Ranking nanobody variants against a bacterial UPF0102 protein

The target is the UPF0102 protein DespoDRAFT_02889.

Target sequence: MSLGGIALGKKGERAARKLLLSRGYKILESNYSTPQFEIDIIARDVDTLCFIEVKTRTGVKKGLPREGVTTAKQKKIIMGAQYYLSLNKITNTRLRFDVVEVLYKDASHTACDITVIPNAFQGS

Starting nanobody sequence: QVQLVESGGALVQPGGSLRLSCAASGFTSIISQMRWYRQAPGKEREWVAYIILFGGSTSYEDSVKGRFTISRDDARNTVYLQMNSLKPEDTAVYYCAKLYITPELYLTESWGQGTQVTVSS

All structures and binding outcomes here are computed predictions, not measurements.

Step 1 is Y106H in CDR3, where the binder's tyrosine lies against target Asn92, Thr93 and Arg94 and hydrogen-bonds to the Asn92 backbone. The variant's predicted binding is weaker than that of the starting design, which remains the baseline. No reliable pose emerges; the smaller histidine may cover this strand less well.

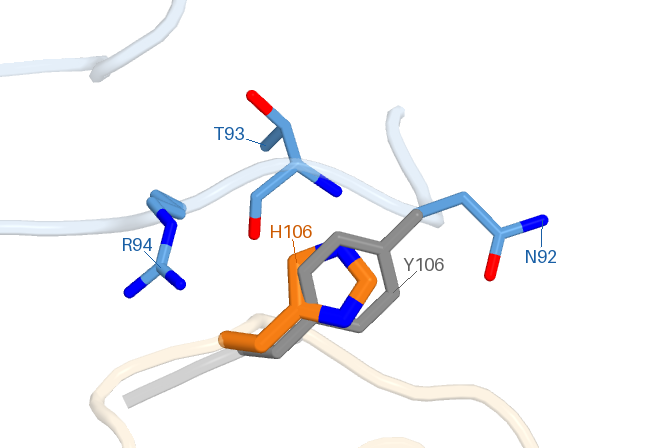
Y106H beside target Asn92, Thr93 and Arg94, with the old side chain gray, the new one orange and target residues blue. These views use one predicted model apiece and draw its polar contacts as dashes; the text counts only contacts that most of the models share.

Step 2 is R35T in CDR1, at an arginine that only grazes target Leu85, Ser86 and Ile90. The mutation badly hurts modelled binding and is dropped. The complex cannot be placed with confidence. Such light contacts do not explain the loss, though arginine's reach or charge may matter.

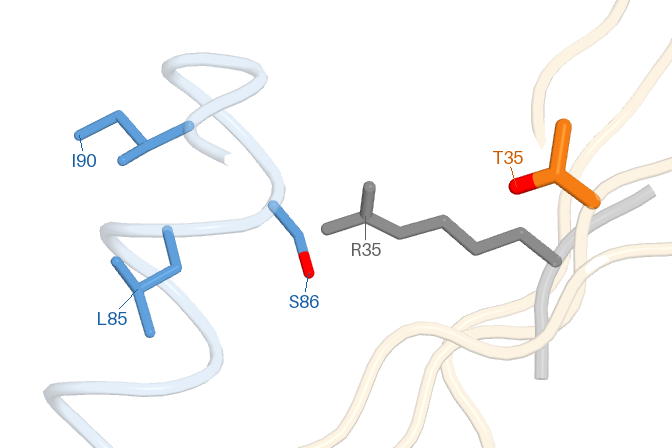
R35T beside target Leu85, Ser86 and Ile90.

Step 3 is I52N in CDR2, where isoleucine rests on Gln82 of the target's helix. Predicted affinity declines steeply, so isoleucine stays. The binding geometry becomes uncertain, perhaps because a polar amide is a poor substitute for a nonpolar side chain pressed against the helix.

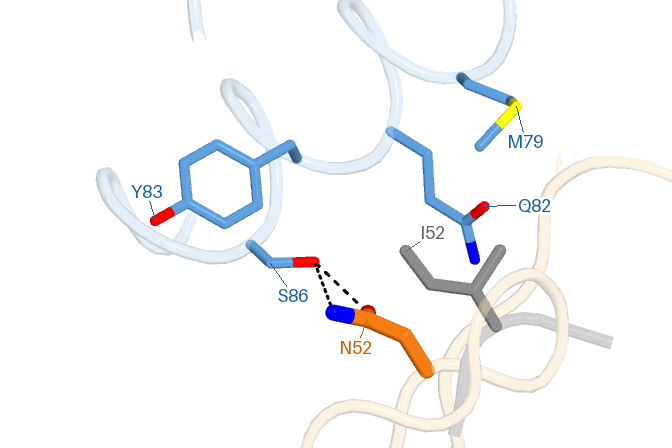
I52N beside target Met79, Gln82, Tyr83 and Ser86.

Step 4 is G55D, at a CDR2 glycine that scarcely reaches target Met79. The computed result is an improvement, and this becomes the baseline. Aspartate meets Met79 and hydrogen-bonds to target Tyr83, while binder Ile31 picks up target Leu95. The gain plausibly comes from offering an acceptor to the tyrosine hydroxyl where there was no side chain.

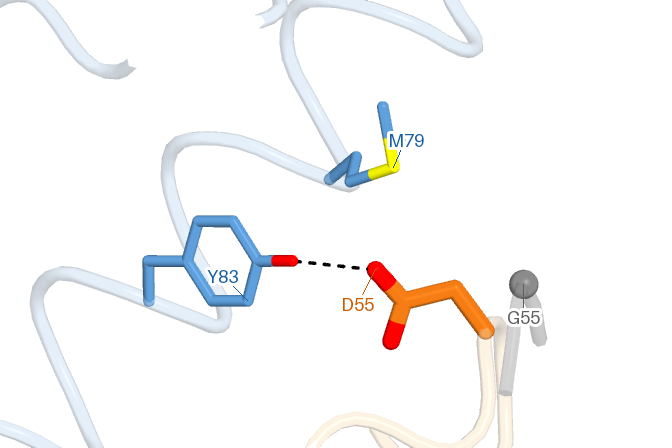
G55D beside target Met79 and Tyr83.

Step 5 is E109I in CDR3, where glutamate brushes target Thr91 and Asn92. With it in place, the model engages the target less well than the baseline does, so glutamate stays. Isoleucine sits against Thr91, and binder Ile31 loses target Leu95. A nonpolar group may be ill suited to this polar patch.

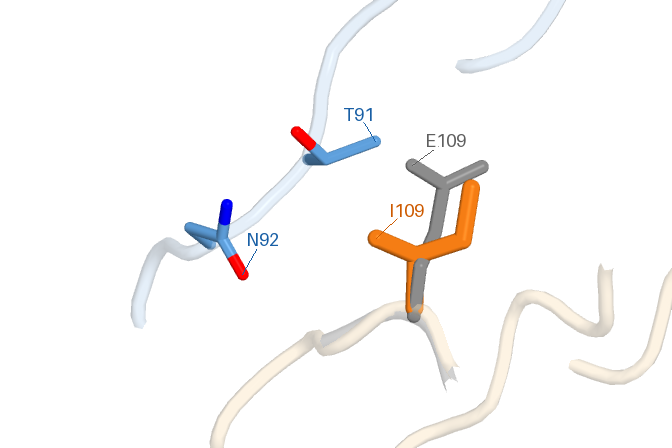
E109I beside target Thr91 and Asn92.

Step 6 combines I101L and E104D in CDR3. Binder Ile101 contacts target Leu95, and binder Glu104 only skims target Arg94. The pair is predicted to enhance affinity, and both mutations join the baseline. Leucine keeps the Leu95 contact, and the aspartate's backbone hydrogen-bonds to Arg94. Binder Gln33 gains a hydrogen bond to target Gln82, while binder Ile31 leaves Leu95. The loop may sit better along the target's strand, but neither mutation can be credited alone.

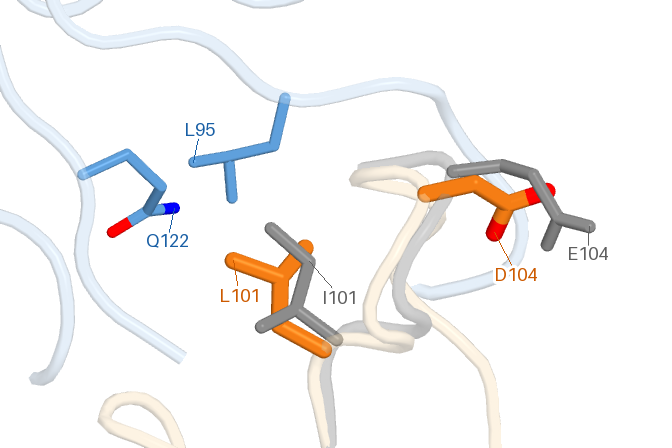
I101L and E104D beside target Leu95 and Gln122.

Step 7 combines L107T and E109S in CDR3. Binder Leu107 nestles among target Leu85, Ile90, Thr91, Thr93 and Leu95 and pairs its backbone with target Asn92 and Thr93; binder Glu109 rests on Thr91. Predicted binding is far weaker than the baseline's, and both are dropped. There is no dependable pose. Shrinking leucine within a largely hydrophobic patch is a likely cause, although the two effects are not separated.

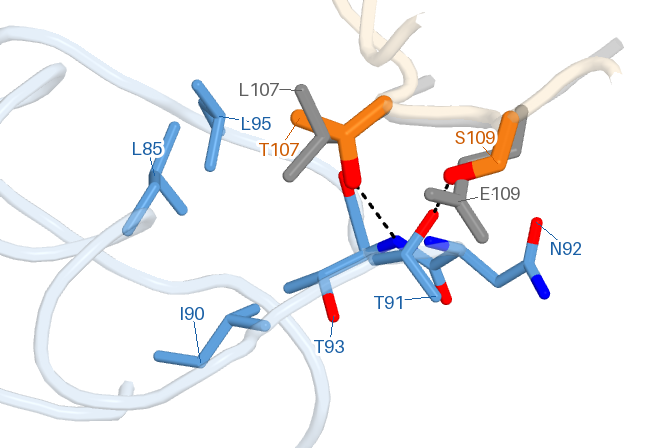
L107T and E109S beside target Leu85, Ile90, Thr91, Asn92, Thr93 and Leu95.

Step 8 is I31H in CDR1, where isoleucine leans on target Gln82 and Leu85. The mutation severely hurts computed binding and is set aside. The model settles on no clear arrangement, suggesting that a flat, polar ring fits poorly where an aliphatic group meets the helix.

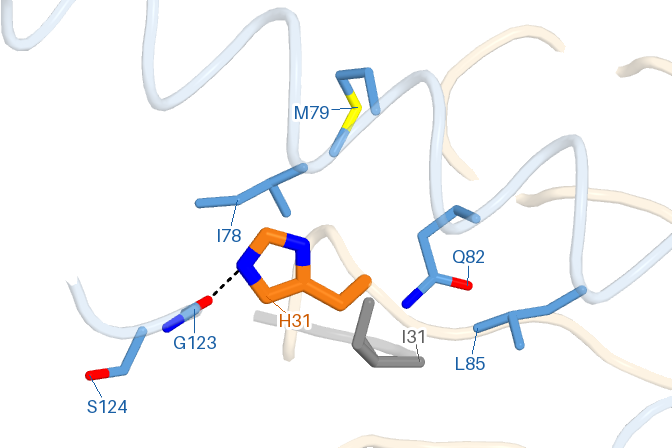
I31H beside target Ile78, Met79, Gln82, Leu85, Gly123 and Ser124.

Step 9 is E109Y, at the CDR3 glutamate lying against target Thr91. Predicted affinity declines, and the baseline stands. Tyrosine still contacts Thr91, but binder Arg35 loses its hydrogen bond to the target Ile90 backbone, and binder Trp47 and Leu99 part from target Lys89 and Thr91, respectively. Added bulk or lost charge may unsettle these neighbors.

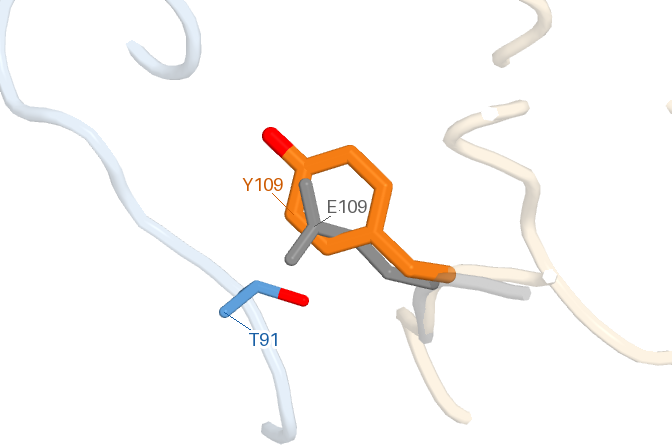
E109Y beside target Thr91.

Step 10 is Y106I, replacing the CDR3 tyrosine that spans target Asn92 to Arg94. The computed result is a regression from the baseline, so tyrosine stays. Isoleucine hardly reaches target Thr93 and Arg94, and hydrogen bonds from binder Arg35, Asp55 and Thr108 to target Ile90, Tyr83 and Asn92, respectively, disappear. Hydrophobicity alone seems insufficient here.

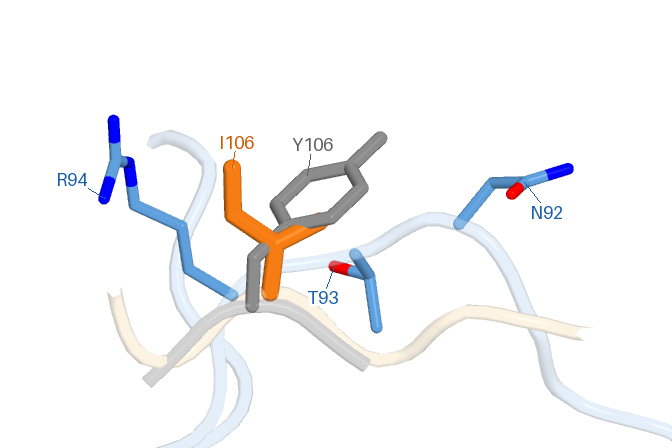
Y106I beside target Asn92, Thr93 and Arg94.

Step 11 combines I52N and Y106E. Binder Ile52 now contacts target Gln82, Tyr83 and Ser86, while binder Tyr106 covers target Asn92 to Arg94. With both mutations, modelled engagement is far worse, and neither is kept. No trustworthy pose results. I52N was very damaging alone in step 3 and could account for this.

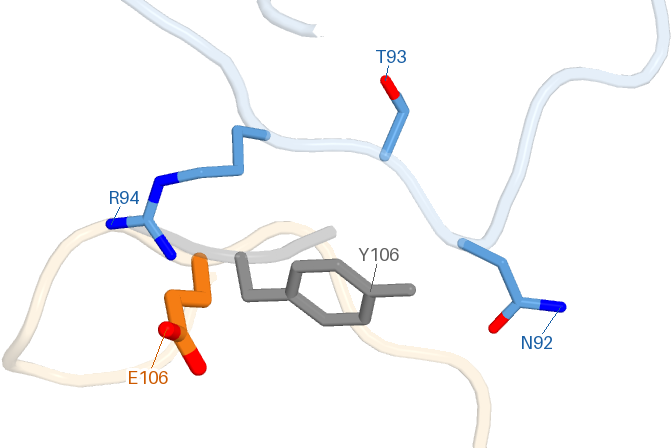
Y106E from the double variant, laid onto the earlier design's pose, beside target Asn92, Thr93 and Arg94.

Step 12 combines I31G in CDR1 and P103R in CDR3. Binder Ile31 touches target Gln82 and Leu85, whereas binder Pro103 has no consistent partner. The pair is predicted to reduce affinity sharply and is discarded. The bound arrangement is unresolved. Glycine removes a nonpolar contact and losing proline could loosen CDR3, so either may contribute.

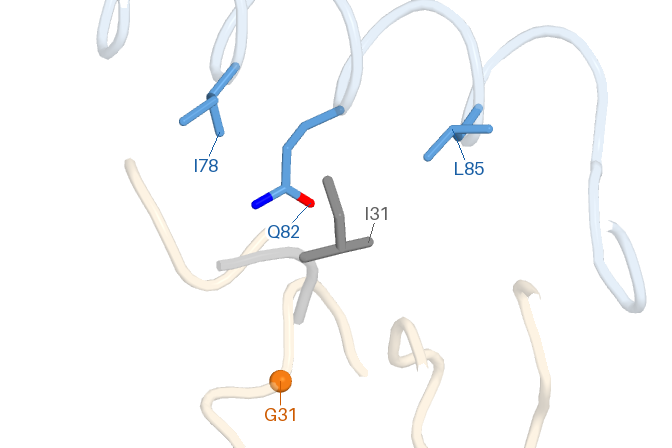
I31G from the double variant, laid onto the earlier design's pose, beside target Ile78, Gln82 and Leu85.

Step 13 is Y106T, at the binder tyrosine that lies along the target's strand and bonds to its Asn92 backbone. Predicted binding is weaker than that of the baseline, which is retained. Threonine makes only glancing contact with target Thr93 and Arg94, and binder Thr108 loses its hydrogen bond to Asn92. Its hydroxyl probably lacks the reach of tyrosine's.

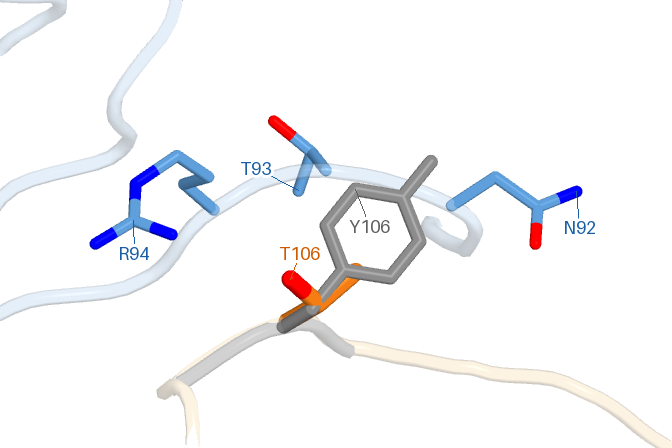
Y106T beside target Asn92, Thr93 and Arg94.

Step 14 is Y106E alone, again replacing the ring over target Asn92 to Arg94. It hurts modelled binding and is not kept. Glutamate forms a salt bridge with Arg94, and binder Leu99 gains target Leu85, but binder Arg35 and Thr108 lose their hydrogen bonds to target Ile90 and Asn92. The charge pair apparently cannot repay the loss of tyrosine's broad contact.

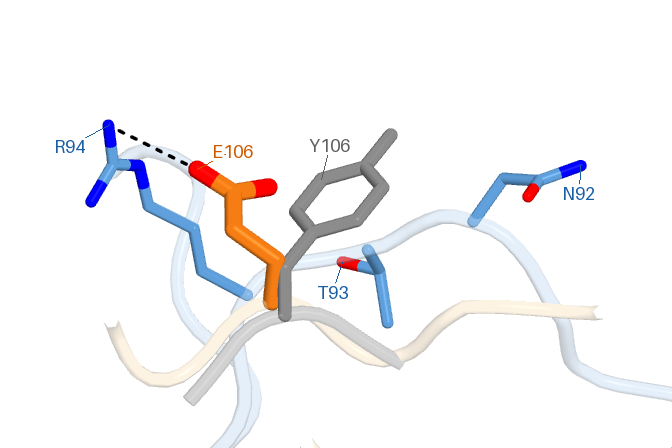
Y106E beside target Asn92, Thr93 and Arg94.

Step 15 is S32N in CDR1, where the serine's backbone hydrogen-bonds to target Gln82. Predicted affinity holds about steady, and the baseline keeps serine. Asparagine makes the same bond, which presumably depends little on the side chain.

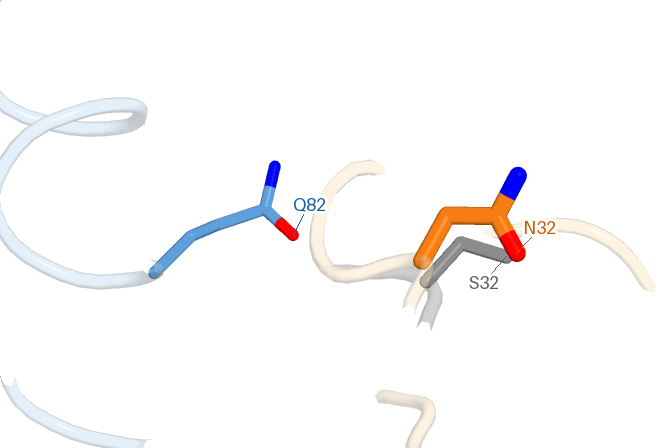
S32N beside target Gln82.

Step 16 is Q33D in CDR1, where glutamine hydrogen-bonds to target Ser86 and to the side chain and backbone of target Gln82. The computed result is a large improvement, and this becomes the baseline. Aspartate keeps only the Ser86 bond. Binder Ile30 lets go of target Gln82 and Gln122, while binder Ser29 reaches target Ser124, and binder Ile31 gains target Ile78 and a backbone pairing with target Gly123. The shorter side chain may let CDR1 settle more favorably against the helix and the target's C-terminal tail.

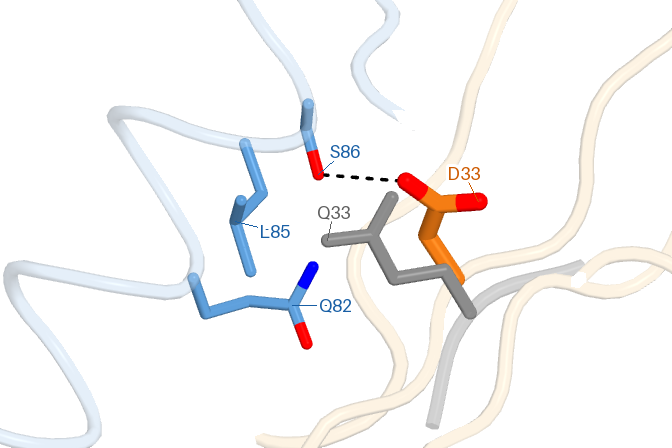
Q33D beside target Gln82, Leu85 and Ser86.

Step 17 is L107I, at the CDR3 leucine surrounded by target Leu85, Ile90, Thr91, Thr93 and Leu95. With it in place, predicted engagement is worse than the baseline's, so leucine stays. Isoleucine keeps the backbone pairing, but its side chain meets only Leu85 and Leu95. Binder Arg35 gains a bond to the Leu85 backbone, while CDR1 loses Ser29's contact with target Ser124 and Ile31's with target Leu85 and Gly123. Branching next to the backbone probably fills this patch less well.

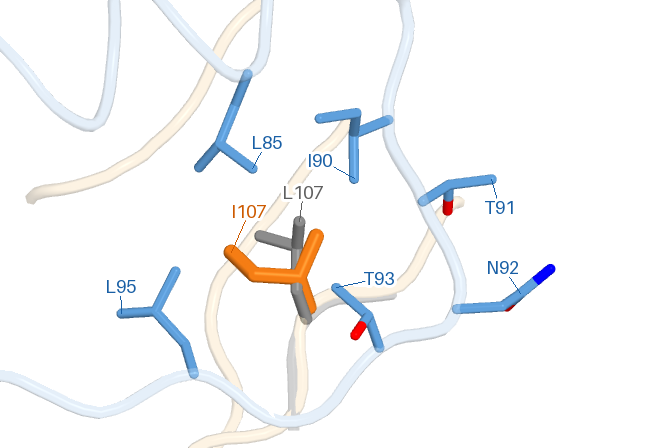
L107I beside target Leu85, Ile90, Thr91, Asn92, Thr93 and Leu95.

Step 18 is I52P, at the CDR2 isoleucine against target Gln82, Tyr83 and Ser86. The mutation is predicted to reduce affinity greatly and is rejected. No convincing complex forms in the model. Proline offers less nonpolar reach and may also distort the CDR2 backbone.

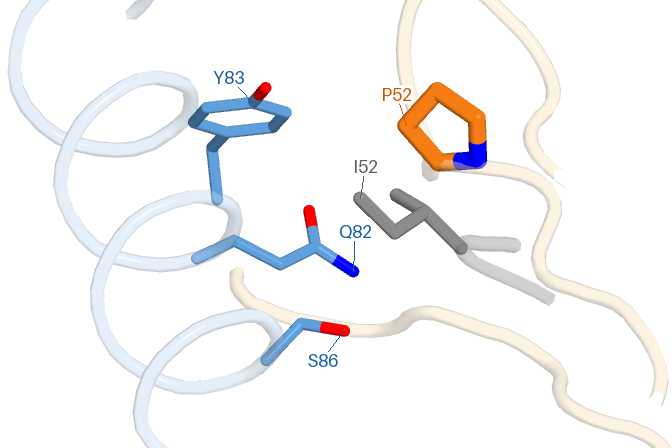
I52P beside target Gln82, Tyr83 and Ser86.

The best design overall is the baseline from step 16, carrying Q33D, G55D, I101L and E104D. Its predicted binding ranks far above the start's, and its interface is modelled with confidence.

Final sequence: QVQLVESGGALVQPGGSLRLSCAASGFTSIISDMRWYRQAPGKEREWVAYIILFDGSTSYEDSVKGRFTISRDDARNTVYLQMNSLKPEDTAVYYCAKLYLTPDLYLTESWGQGTQVTVSS

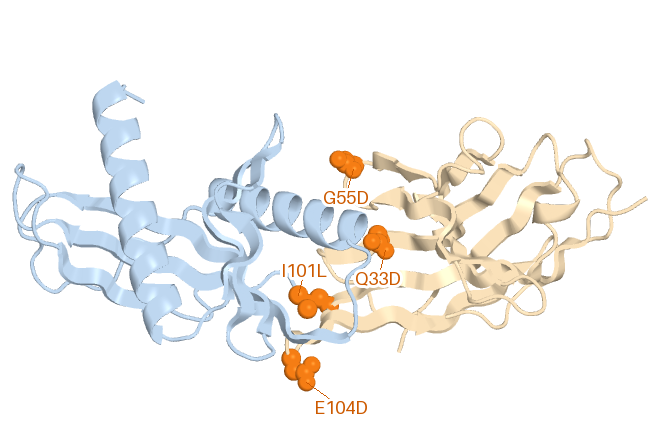
The whole final complex, with the target pale blue, the binder pale orange and side chains that differ from the start as orange spheres.

The predictions favor a binder that holds both the target's helix from Ile78 to Leu87 and its strand from Asn92 to Leu95. On the strand, CDR3 pairs backbones through binder Leu105 and Leu107. Position 107 favors leucine even over its isomer, and position 106 favors tyrosine's broad ring and hydroxyl over histidine, isoleucine, threonine or glutamate. Binder Leu101 and Asp104 are favored as a pair, and Glu109 ranks above isoleucine or tyrosine.

On the helix, the predictions favor aliphatic isoleucines at binder positions 31 and 52, a long, basic arginine at 35, and short aspartates at 33 and 55 that hydrogen-bond to target Ser86 and Tyr83. Binder position 32 accepts serine or asparagine. The single mutations they disfavor most are histidine at 31, threonine at 35, and asparagine or proline at 52. They also weigh against gaining a local contact, even a salt bridge, at the cost of the surrounding packing and hydrogen bonds.